The starting design is a nanobody aimed at a DUF2007 domain-containing protein from an Acidobacteriota bacterium.

Target sequence: MVNPEMTPILKTNDQGLLAVIESVLKGAEIPYFIRGAEAASLMPVNATIVVPAQFADAAKALLKETQEVHKSAES

Starting nanobody: QVQLVESGGGLVQAGGSLRLACIASGRTFSTAIMAWFRQAPGKEREFVAAITRRRGNTYYGESVKGRFTISRDNAKNTVYLQMNRLKPEDTAVYFCAAYAFRSSSSDVIGFESFWGQGTQVTVSS

A model of the two together, with the target as the first chain:
Amino acid sequence: MVNPEMTPILKTNDQGLLAVIESVLKGAEIPYFIRGAEAASLMPVNATIVVPAQFADAAKALLKETQEVHKSAES
Amino acid sequence: QVQLVESGGGLVQAGGSLRLACIASGRTFSTAIMAWFRQAPGKEREFVAAITRRRGNTYYGESVKGRFTISRDNAKNTVYLQMNRLKPEDTAVYFCAAYAFRSSSSDVIGFESFWGQGTQVTVSS
């Protein structure tokens, strides 16, 4: 198997959030992989969603549509 | 601080409809994602539906697709779940959740999670 360049975009231990993010990424047709969430059932889910590097900006933009408060007016 | 309060649950006959509401306080509409989950006795919590803020895109669990509709009303800071053609297997406590975007100073996205107390939905034959 080739080792493609994968970019982490989100880390969480919330299984609900993982399900939501999977649905969002699938709906946008962005390929993704989850690392760490496949641990044995005895471990808390602590997972990282990764995407191929070429999709990282698109995936982040999709999830960041919360409008971060802009704070650069003063220093 | 986000606070979430669910309402609209109750007892309904199979085939009926209910509309749940989740009223958020604080800055919930500045977050990207609102969602509904449910948990039946003895079962794990199940994803039901989600709606994003900016684009209004909706996402559903397989067991509810075509029967449930998530929507929101920005003026009322409220998210709704319209549940149609209810089945006994839809019986559960329904929870509203909000996922507030957090940047952790790197390229990795984080979310802070907020949960309501839940509202009971019981579907009888």

Residues are numbered sequentially along each chain, without an antibody scheme. All structures, and all verdicts on whether binding rises, falls or holds, are computed rather than measured.

The binder's Ile33, Phe37, Phe47, Ala50 and Tyr59 cover a target helix from Gly16 to Val24. Its CDR3 loop reaches the target's Pro8 to Lys11 strand, Asp14, Leu17 and the stretch from Lys60 to Thr66. Every edit below is to the binder.

## Mutant 1

Problem: What follows from changing arginine 53 to serine and tyrosine 59 to phenylalanine in CDR2, and isoleucine 109 to threonine in CDR3?

Solution: Predicted binding is weaker, with no reliable pose, so the start is kept. Tyr59 lay on target Ser23 and Val24. Ile109 paired backbones with target Ile9 and touched Lys60, Leu63 and Lys64. Losing Tyr59's hydroxyl or Ile109's nonpolar bulk may matter; Arg53 made little contact.

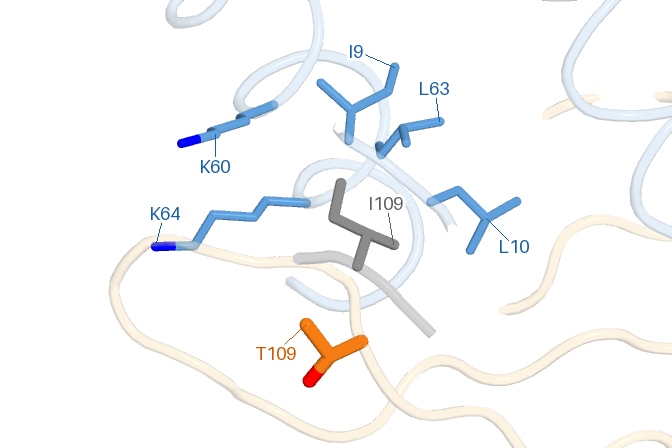
Isoleucine 109 to threonine near target Ile9 and Leu63, with the old side chain gray, the new orange and target residues blue. The close-ups each come from a single predicted structure, whose polar contacts are dashed; the text goes by what most predictions agree on, which may be fewer bonds.

## Mutant 2

Problem: How do the CDR3 edits tyrosine 99 to phenylalanine, phenylalanine 101 to arginine and phenylalanine 111 to tyrosine fare?

Solution: The modelled interface improves, and all are carried forward. Phe99 loses a hydrogen bond to target Leu17's backbone but still packs there, as does Tyr111, which leaves Leu10. Arg101 sits near the target's like-charged Lys64. The gain may come from a shifted pose, in which binder Trp115 reaches target Asp14 and Gly16, and Ile109 adds backbone bonding to Lys11.

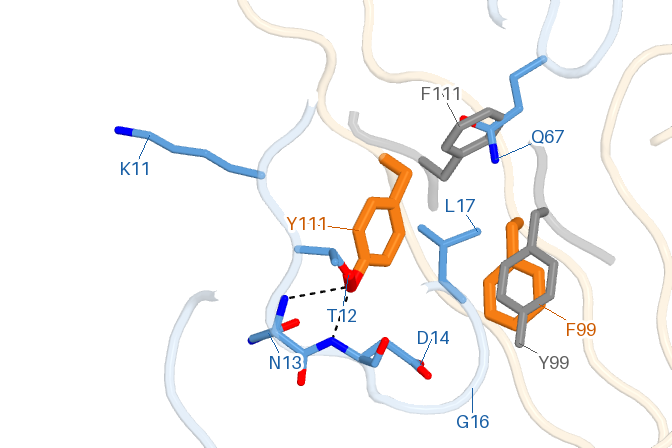
Phenylalanine 111 to tyrosine and tyrosine 99 to phenylalanine, near target Asp14, Gly16 and Leu17.

## Mutant 3

Problem: What about arginine 27 to threonine and isoleucine 33 to valine in CDR1, with isoleucine 109 to leucine?

Solution: This mutant is predicted to bind far worse and is discarded. It has no dependable pose. Arg27 had no lasting contact, whereas Ile33 touched target Thr66 and Ile109 bonded to the target strand, making those subtle nonpolar swaps the likelier causes.

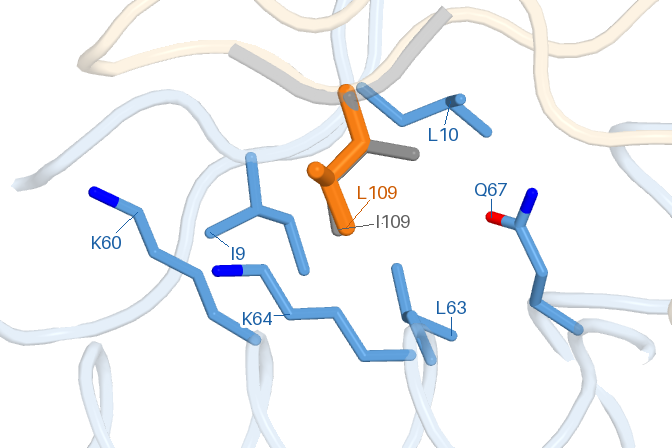
Isoleucine 109 to leucine, near target Ile9, Lys60 and Leu63.

## Mutant 4

Problem: Do threonine 31 to isoleucine in CDR1 and valine 108 to isoleucine in CDR3 change the prediction?

Solution: Predicted binding is stronger, giving a new best design so far. Local contacts do not explain it: Ile31 only grazes target Val69, and Ile108 loses valine's contacts with Pro8, Leu10 and Lys11. The pose moves, ending Ile109's backbone pairing but bringing binder Ala32, Arg54 and Arg55 against target Gln67, Glu68 and Glu65, respectively. Arginines plausibly suit that acidic patch.

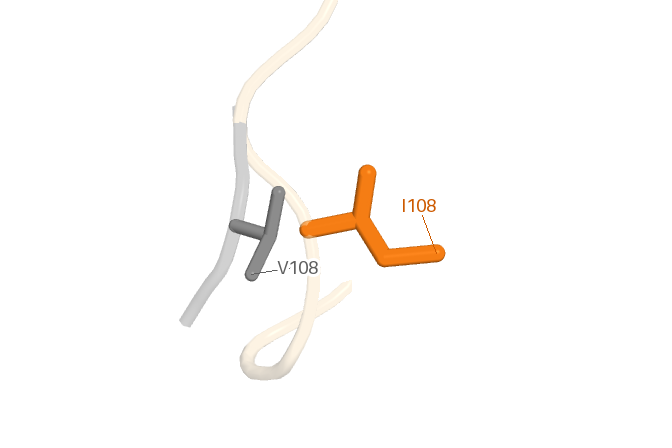
Valine 108 to isoleucine, with the old binder laid onto the new pose and no target residue near enough to draw.

## Mutant 5

Problem: What happens with isoleucine 33 to phenylalanine, plus arginine 55 to tyrosine and tyrosine 59 to isoleucine in CDR2?

Solution: The modelled interface deteriorates sharply, no trustworthy pose emerges, and the edits are dropped. Tyr55 cannot keep arginine's salt bridge to target Glu65. Phe33 may crowd target Val20, where isoleucine fitted, and Ile59 removes the ring covering Ser23 and Val24.

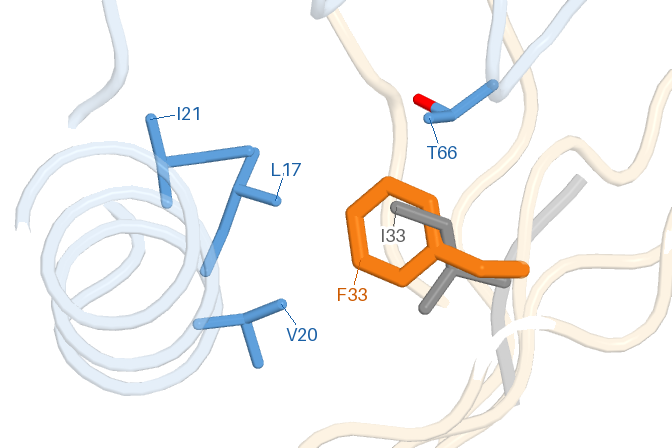
Isoleucine 33 to phenylalanine, near target Val20 and Thr66.

## Mutant 6

Problem: What is the effect of alanine 50 to asparagine in CDR2, tyrosine 59 to arginine and tyrosine 111 to aspartate?

Solution: Predicted binding is much weaker, without a convincing pose, so mutant 4 stands. Ala50 touched target Val20, Tyr59 touched Val24, and Tyr111 touched Leu10 and Leu17. Polar or charged replacements probably sit poorly on these nonpolar surfaces.

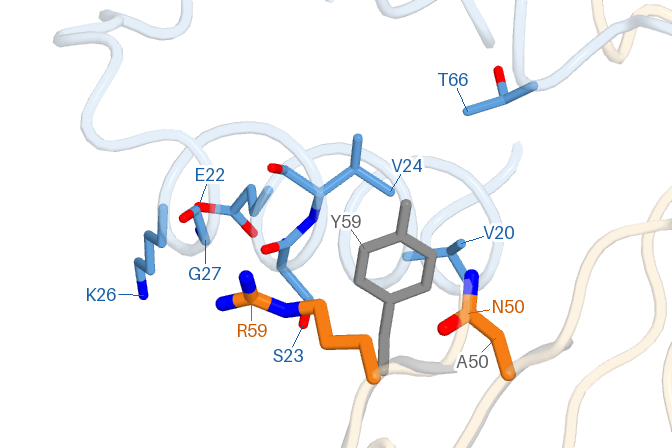
Tyrosine 59 to arginine and alanine 50 to asparagine, laid onto the earlier pose near target Val20, Ser23 and Val24.

## Mutant 7

Problem: How does the binder respond to phenylalanine 29 to histidine in CDR1, isoleucine 109 to valine and tyrosine 111 to leucine?

Solution: It is predicted to bind better and becomes the best design so far. Leu111 keeps target Leu17 and Gln67 but leaves Leu10. His29 gives up target Glu74, and Val109 merely brushes Gln67. Smaller side chains may let the binder reseat on the helix: Phe37 gains target Ala19 and Phe99 gains Val20, while Phe47 and Ala50 lose those respective contacts.

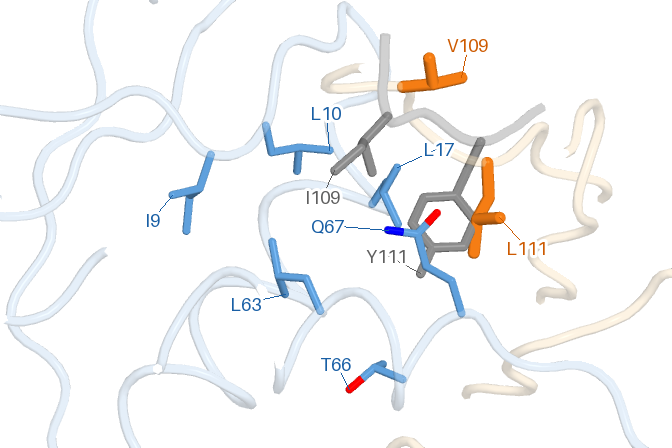
Tyrosine 111 to leucine and isoleucine 109 to valine, near target Leu10, Leu17 and Gln67.

## Mutant 8

Problem: What comes of serine 30 to aspartate in CDR1, arginine 53 to threonine and serine 113 to histidine in CDR3?

Solution: Predicted binding is far weaker, and none is kept. The contacts offer little explanation: positions 30 and 53 remain peripheral, and His113 still hydrogen-bonds to target Asp14. Binder Trp115 does leave target Gly16, perhaps displaced by the bulkier histidine.

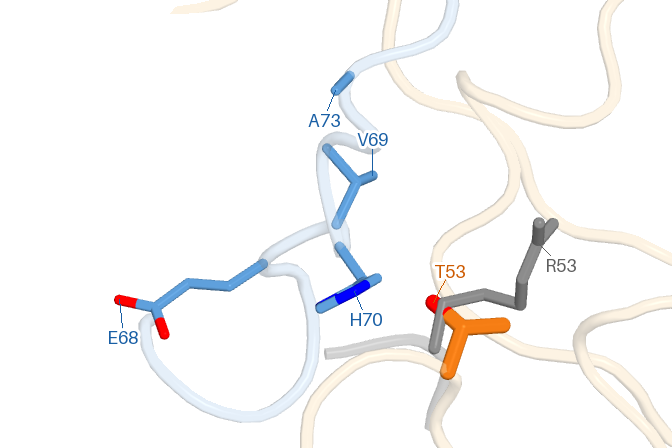
Arginine 53 to threonine, near target Glu68, Val69 and His70.

## Mutant 9

Problem: Where do tyrosine 59 to serine and serine 113 to glycine lead?

Solution: The modelled interface deteriorates badly, so mutant 7 stays. Ser59 hydrogen-bonds to target Ser23 but no longer covers Val24. Gly113, lacking a hydroxyl, loses the bond to target Asp14. Either loss could underlie the altered pose, which pulls binder Ala32 and Ile33 off target Gln67 and Thr66.

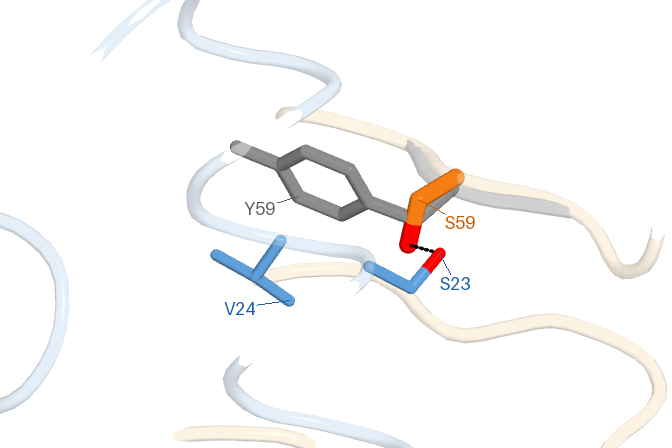
Tyrosine 59 to serine near target Ser23 and Val24, with the old binder laid onto the new pose.

## Mutant 10

Problem: How do alanine 35 to threonine in CDR1, valine 109 to histidine and leucine 111 to isoleucine perform?

Solution: The mutant is predicted to bind much worse and is set aside. Thr35 presses on target Val20, which alanine only skimmed. His109 finds no stable partner, Ile111 loses target Gln67, and binder Tyr59 slips off Ser23. Crowding at Val20 is one possible cause, despite new hydrogen bonds elsewhere.

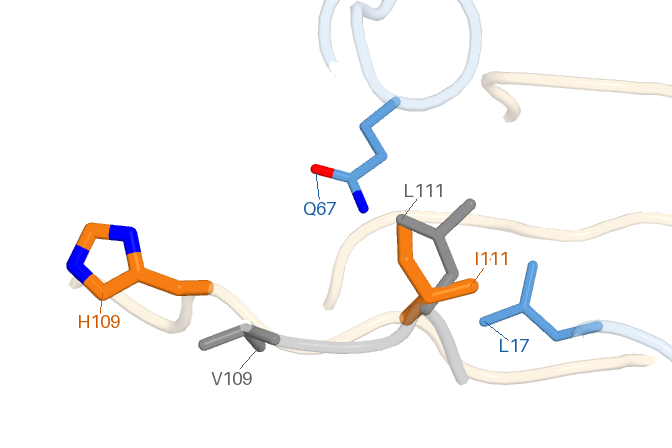
Leucine 111 to isoleucine and valine 109 to histidine, near target Leu17 and Gln67.

## Mutant 11

Problem: What do serine 30 to tyrosine, arginine 55 to histidine and isoleucine 108 to proline do?

Solution: Predicted binding is about unchanged, and mutant 7 is retained. Tyr30 stays peripheral. His55 trades the salt bridge with target Glu65 for a hydrogen bond to Glu68, which may compensate. Ile108 rests on target Ile9, Leu10 and Lys11 in the best design so far; proline abandons them, suggesting that contact is dispensable.

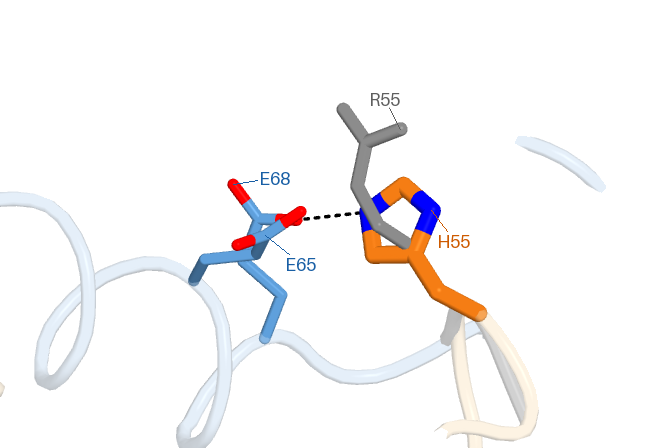
Arginine 55 to histidine, near target Glu65 and Glu68.

## Mutant 12

Problem: What if arginine 55 to histidine comes with tyrosine 59 to isoleucine and, in CDR3, glycine 110 to tyrosine?

Solution: Predicted binding is far weaker, and the edits are dropped. Ile59 still touches target Ser23 and Val24, but the pose shifts, separating binder Ala32, Ile33 and Phe37 from target Gln67, Thr66 and Ala19. His55 was tolerated in mutant 11, so suspicion falls on the lost ring at 59 or on Tyr110, which makes no steady contact but may constrain the loop.

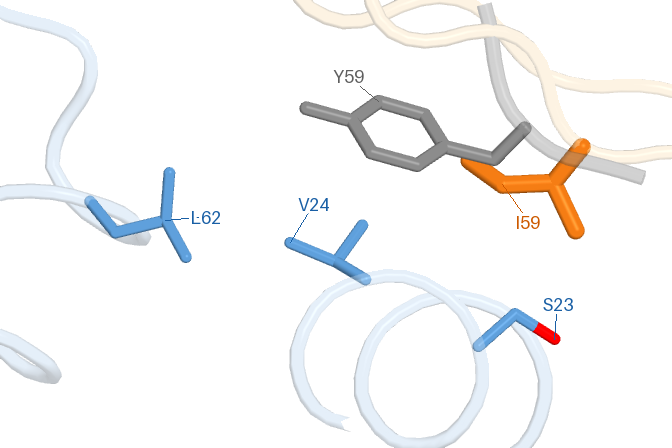
Tyrosine 59 to isoleucine, near target Ser23, Val24 and Leu62.

## Mutant 13

Problem: What results from isoleucine 33 to alanine, with threonine 52 to asparagine and arginine 54 to glutamate in CDR2?

Solution: The modelled interface deteriorates greatly, leaving no credible pose, and mutant 7 remains. Glu54 replaces a salt bridge to target Glu68 with likely repulsion. Ala33 is probably too short to span target Val20 and Thr66, and Asn52 alters another contact with Thr66.

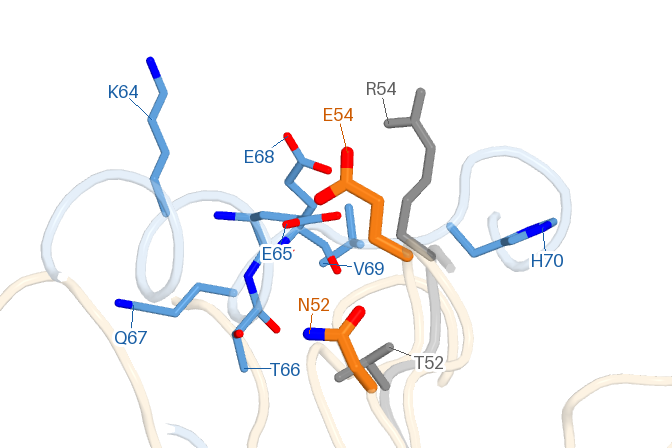
Arginine 54 to glutamate and threonine 52 to asparagine, laid onto the earlier pose near target Thr66 and Glu68.

## Mutant 14

Problem: How do histidine 29 to serine, serine 103 to glutamate in CDR3 and leucine 111 to phenylalanine turn out?

Solution: This mutant is predicted to bind far worse and is not kept. The edited sites explain little: Ser29 and Glu103 hardly engage the target, and Phe111 retains Leu17 and Gln67. Elsewhere, binder Ile33 loses target Thr66, Phe37 loses Ala19, and Arg54 nears the like-charged Lys71, suggesting poorer seating.

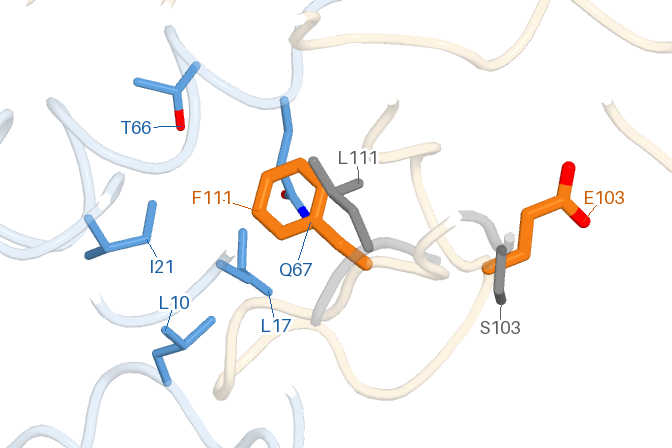
Leucine 111 to phenylalanine and serine 103 to glutamate, with target Leu17 and Gln67.

## Mutant 15

Problem: What is the outcome of serine 30 to threonine and, in CDR3, alanine 100 to valine?

Solution: The modelled interface holds about level, and mutant 7 stays. Position 30 still just grazes target Val69, and position 100 has no lasting contact, so the extra carbons probably have little to act on.

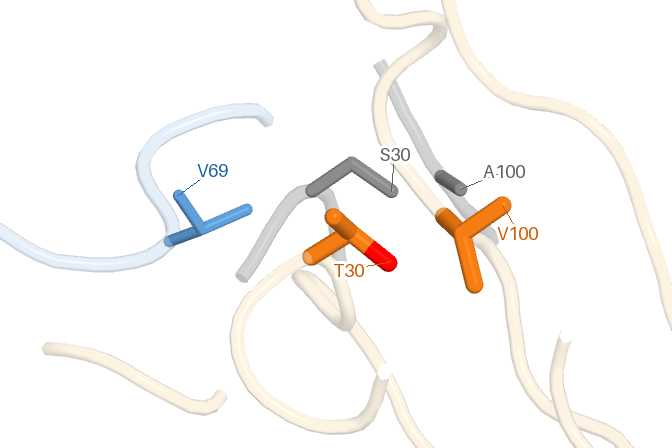
Serine 30 to threonine and alanine 100 to valine, with target Val69.

## Mutant 16

Problem: What follows from isoleucine 108 to aspartate, valine 109 to proline and leucine 111 to isoleucine?

Solution: Predicted binding is much the same, and the edits are not adopted. Asp108 and Pro109 leave the target strand, while Ile111 keeps target Leu17 but loses Gln67, and binder Ala50 regains Val20. Ile111 being tolerated here suggests that mutant 10 suffered from Thr35 or His109.

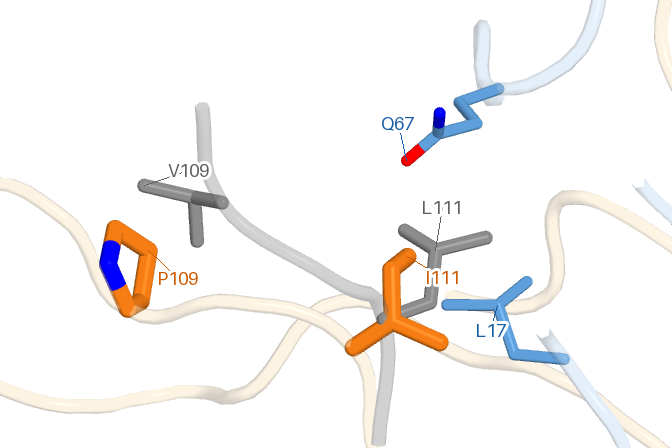
Leucine 111 to isoleucine and valine 109 to proline, near target Leu17 and Gln67.

## What the target wants

The best design overall is mutant 7, which includes the edits of mutants 2 and 4. It is predicted to bind far better than the start, with moderate confidence in its interface.

Final nanobody: QVQLVESGGGLVQAGGSLRLACIASGRTHSIAIMAWFRQAPGKEREFVAAITRRRGNTYYGESVKGRFTISRDNAKNTVYLQMNRLKPEDTAVYFCAAFARRSSSSDIVGLESFWGQGTQVTVSS

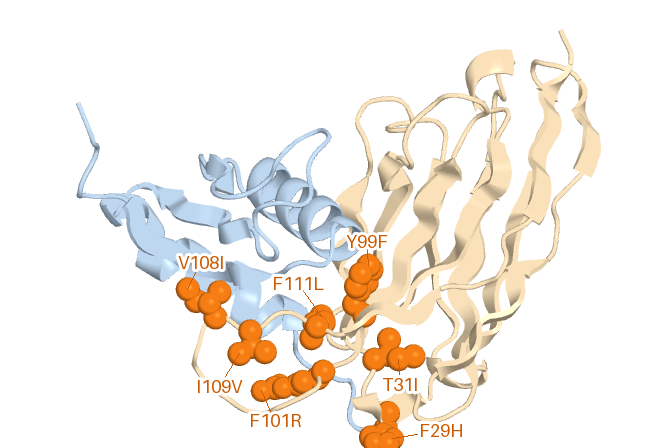
The final complex, with the target pale blue, the binder pale orange and side chains that differ from the start as orange spheres.

Because edits came in groups, single-position preferences are inferences. The predictions favor nonpolar cover for the target's Gly16 to Val24 helix, from binder Ile33, Phe37, Phe47, Tyr59, Phe99, Trp115 and an aliphatic residue at 111. Every mutant replacing Ile33 or Tyr59 has weaker predicted binding.

At the edges, they favor binder Ser113 hydrogen-bonding to target Asp14, Ala32 and Thr52 against Gln67 and Thr66, and Arg54 and Arg55 facing Glu68 and Glu65. Histidine can serve at 55, and binder positions 30, 100 and 108 tolerate some variation.

They disfavor an acid facing target Glu68, charged groups against Leu17 or Val24, and larger polar replacements for the binder's alanines beside Val20.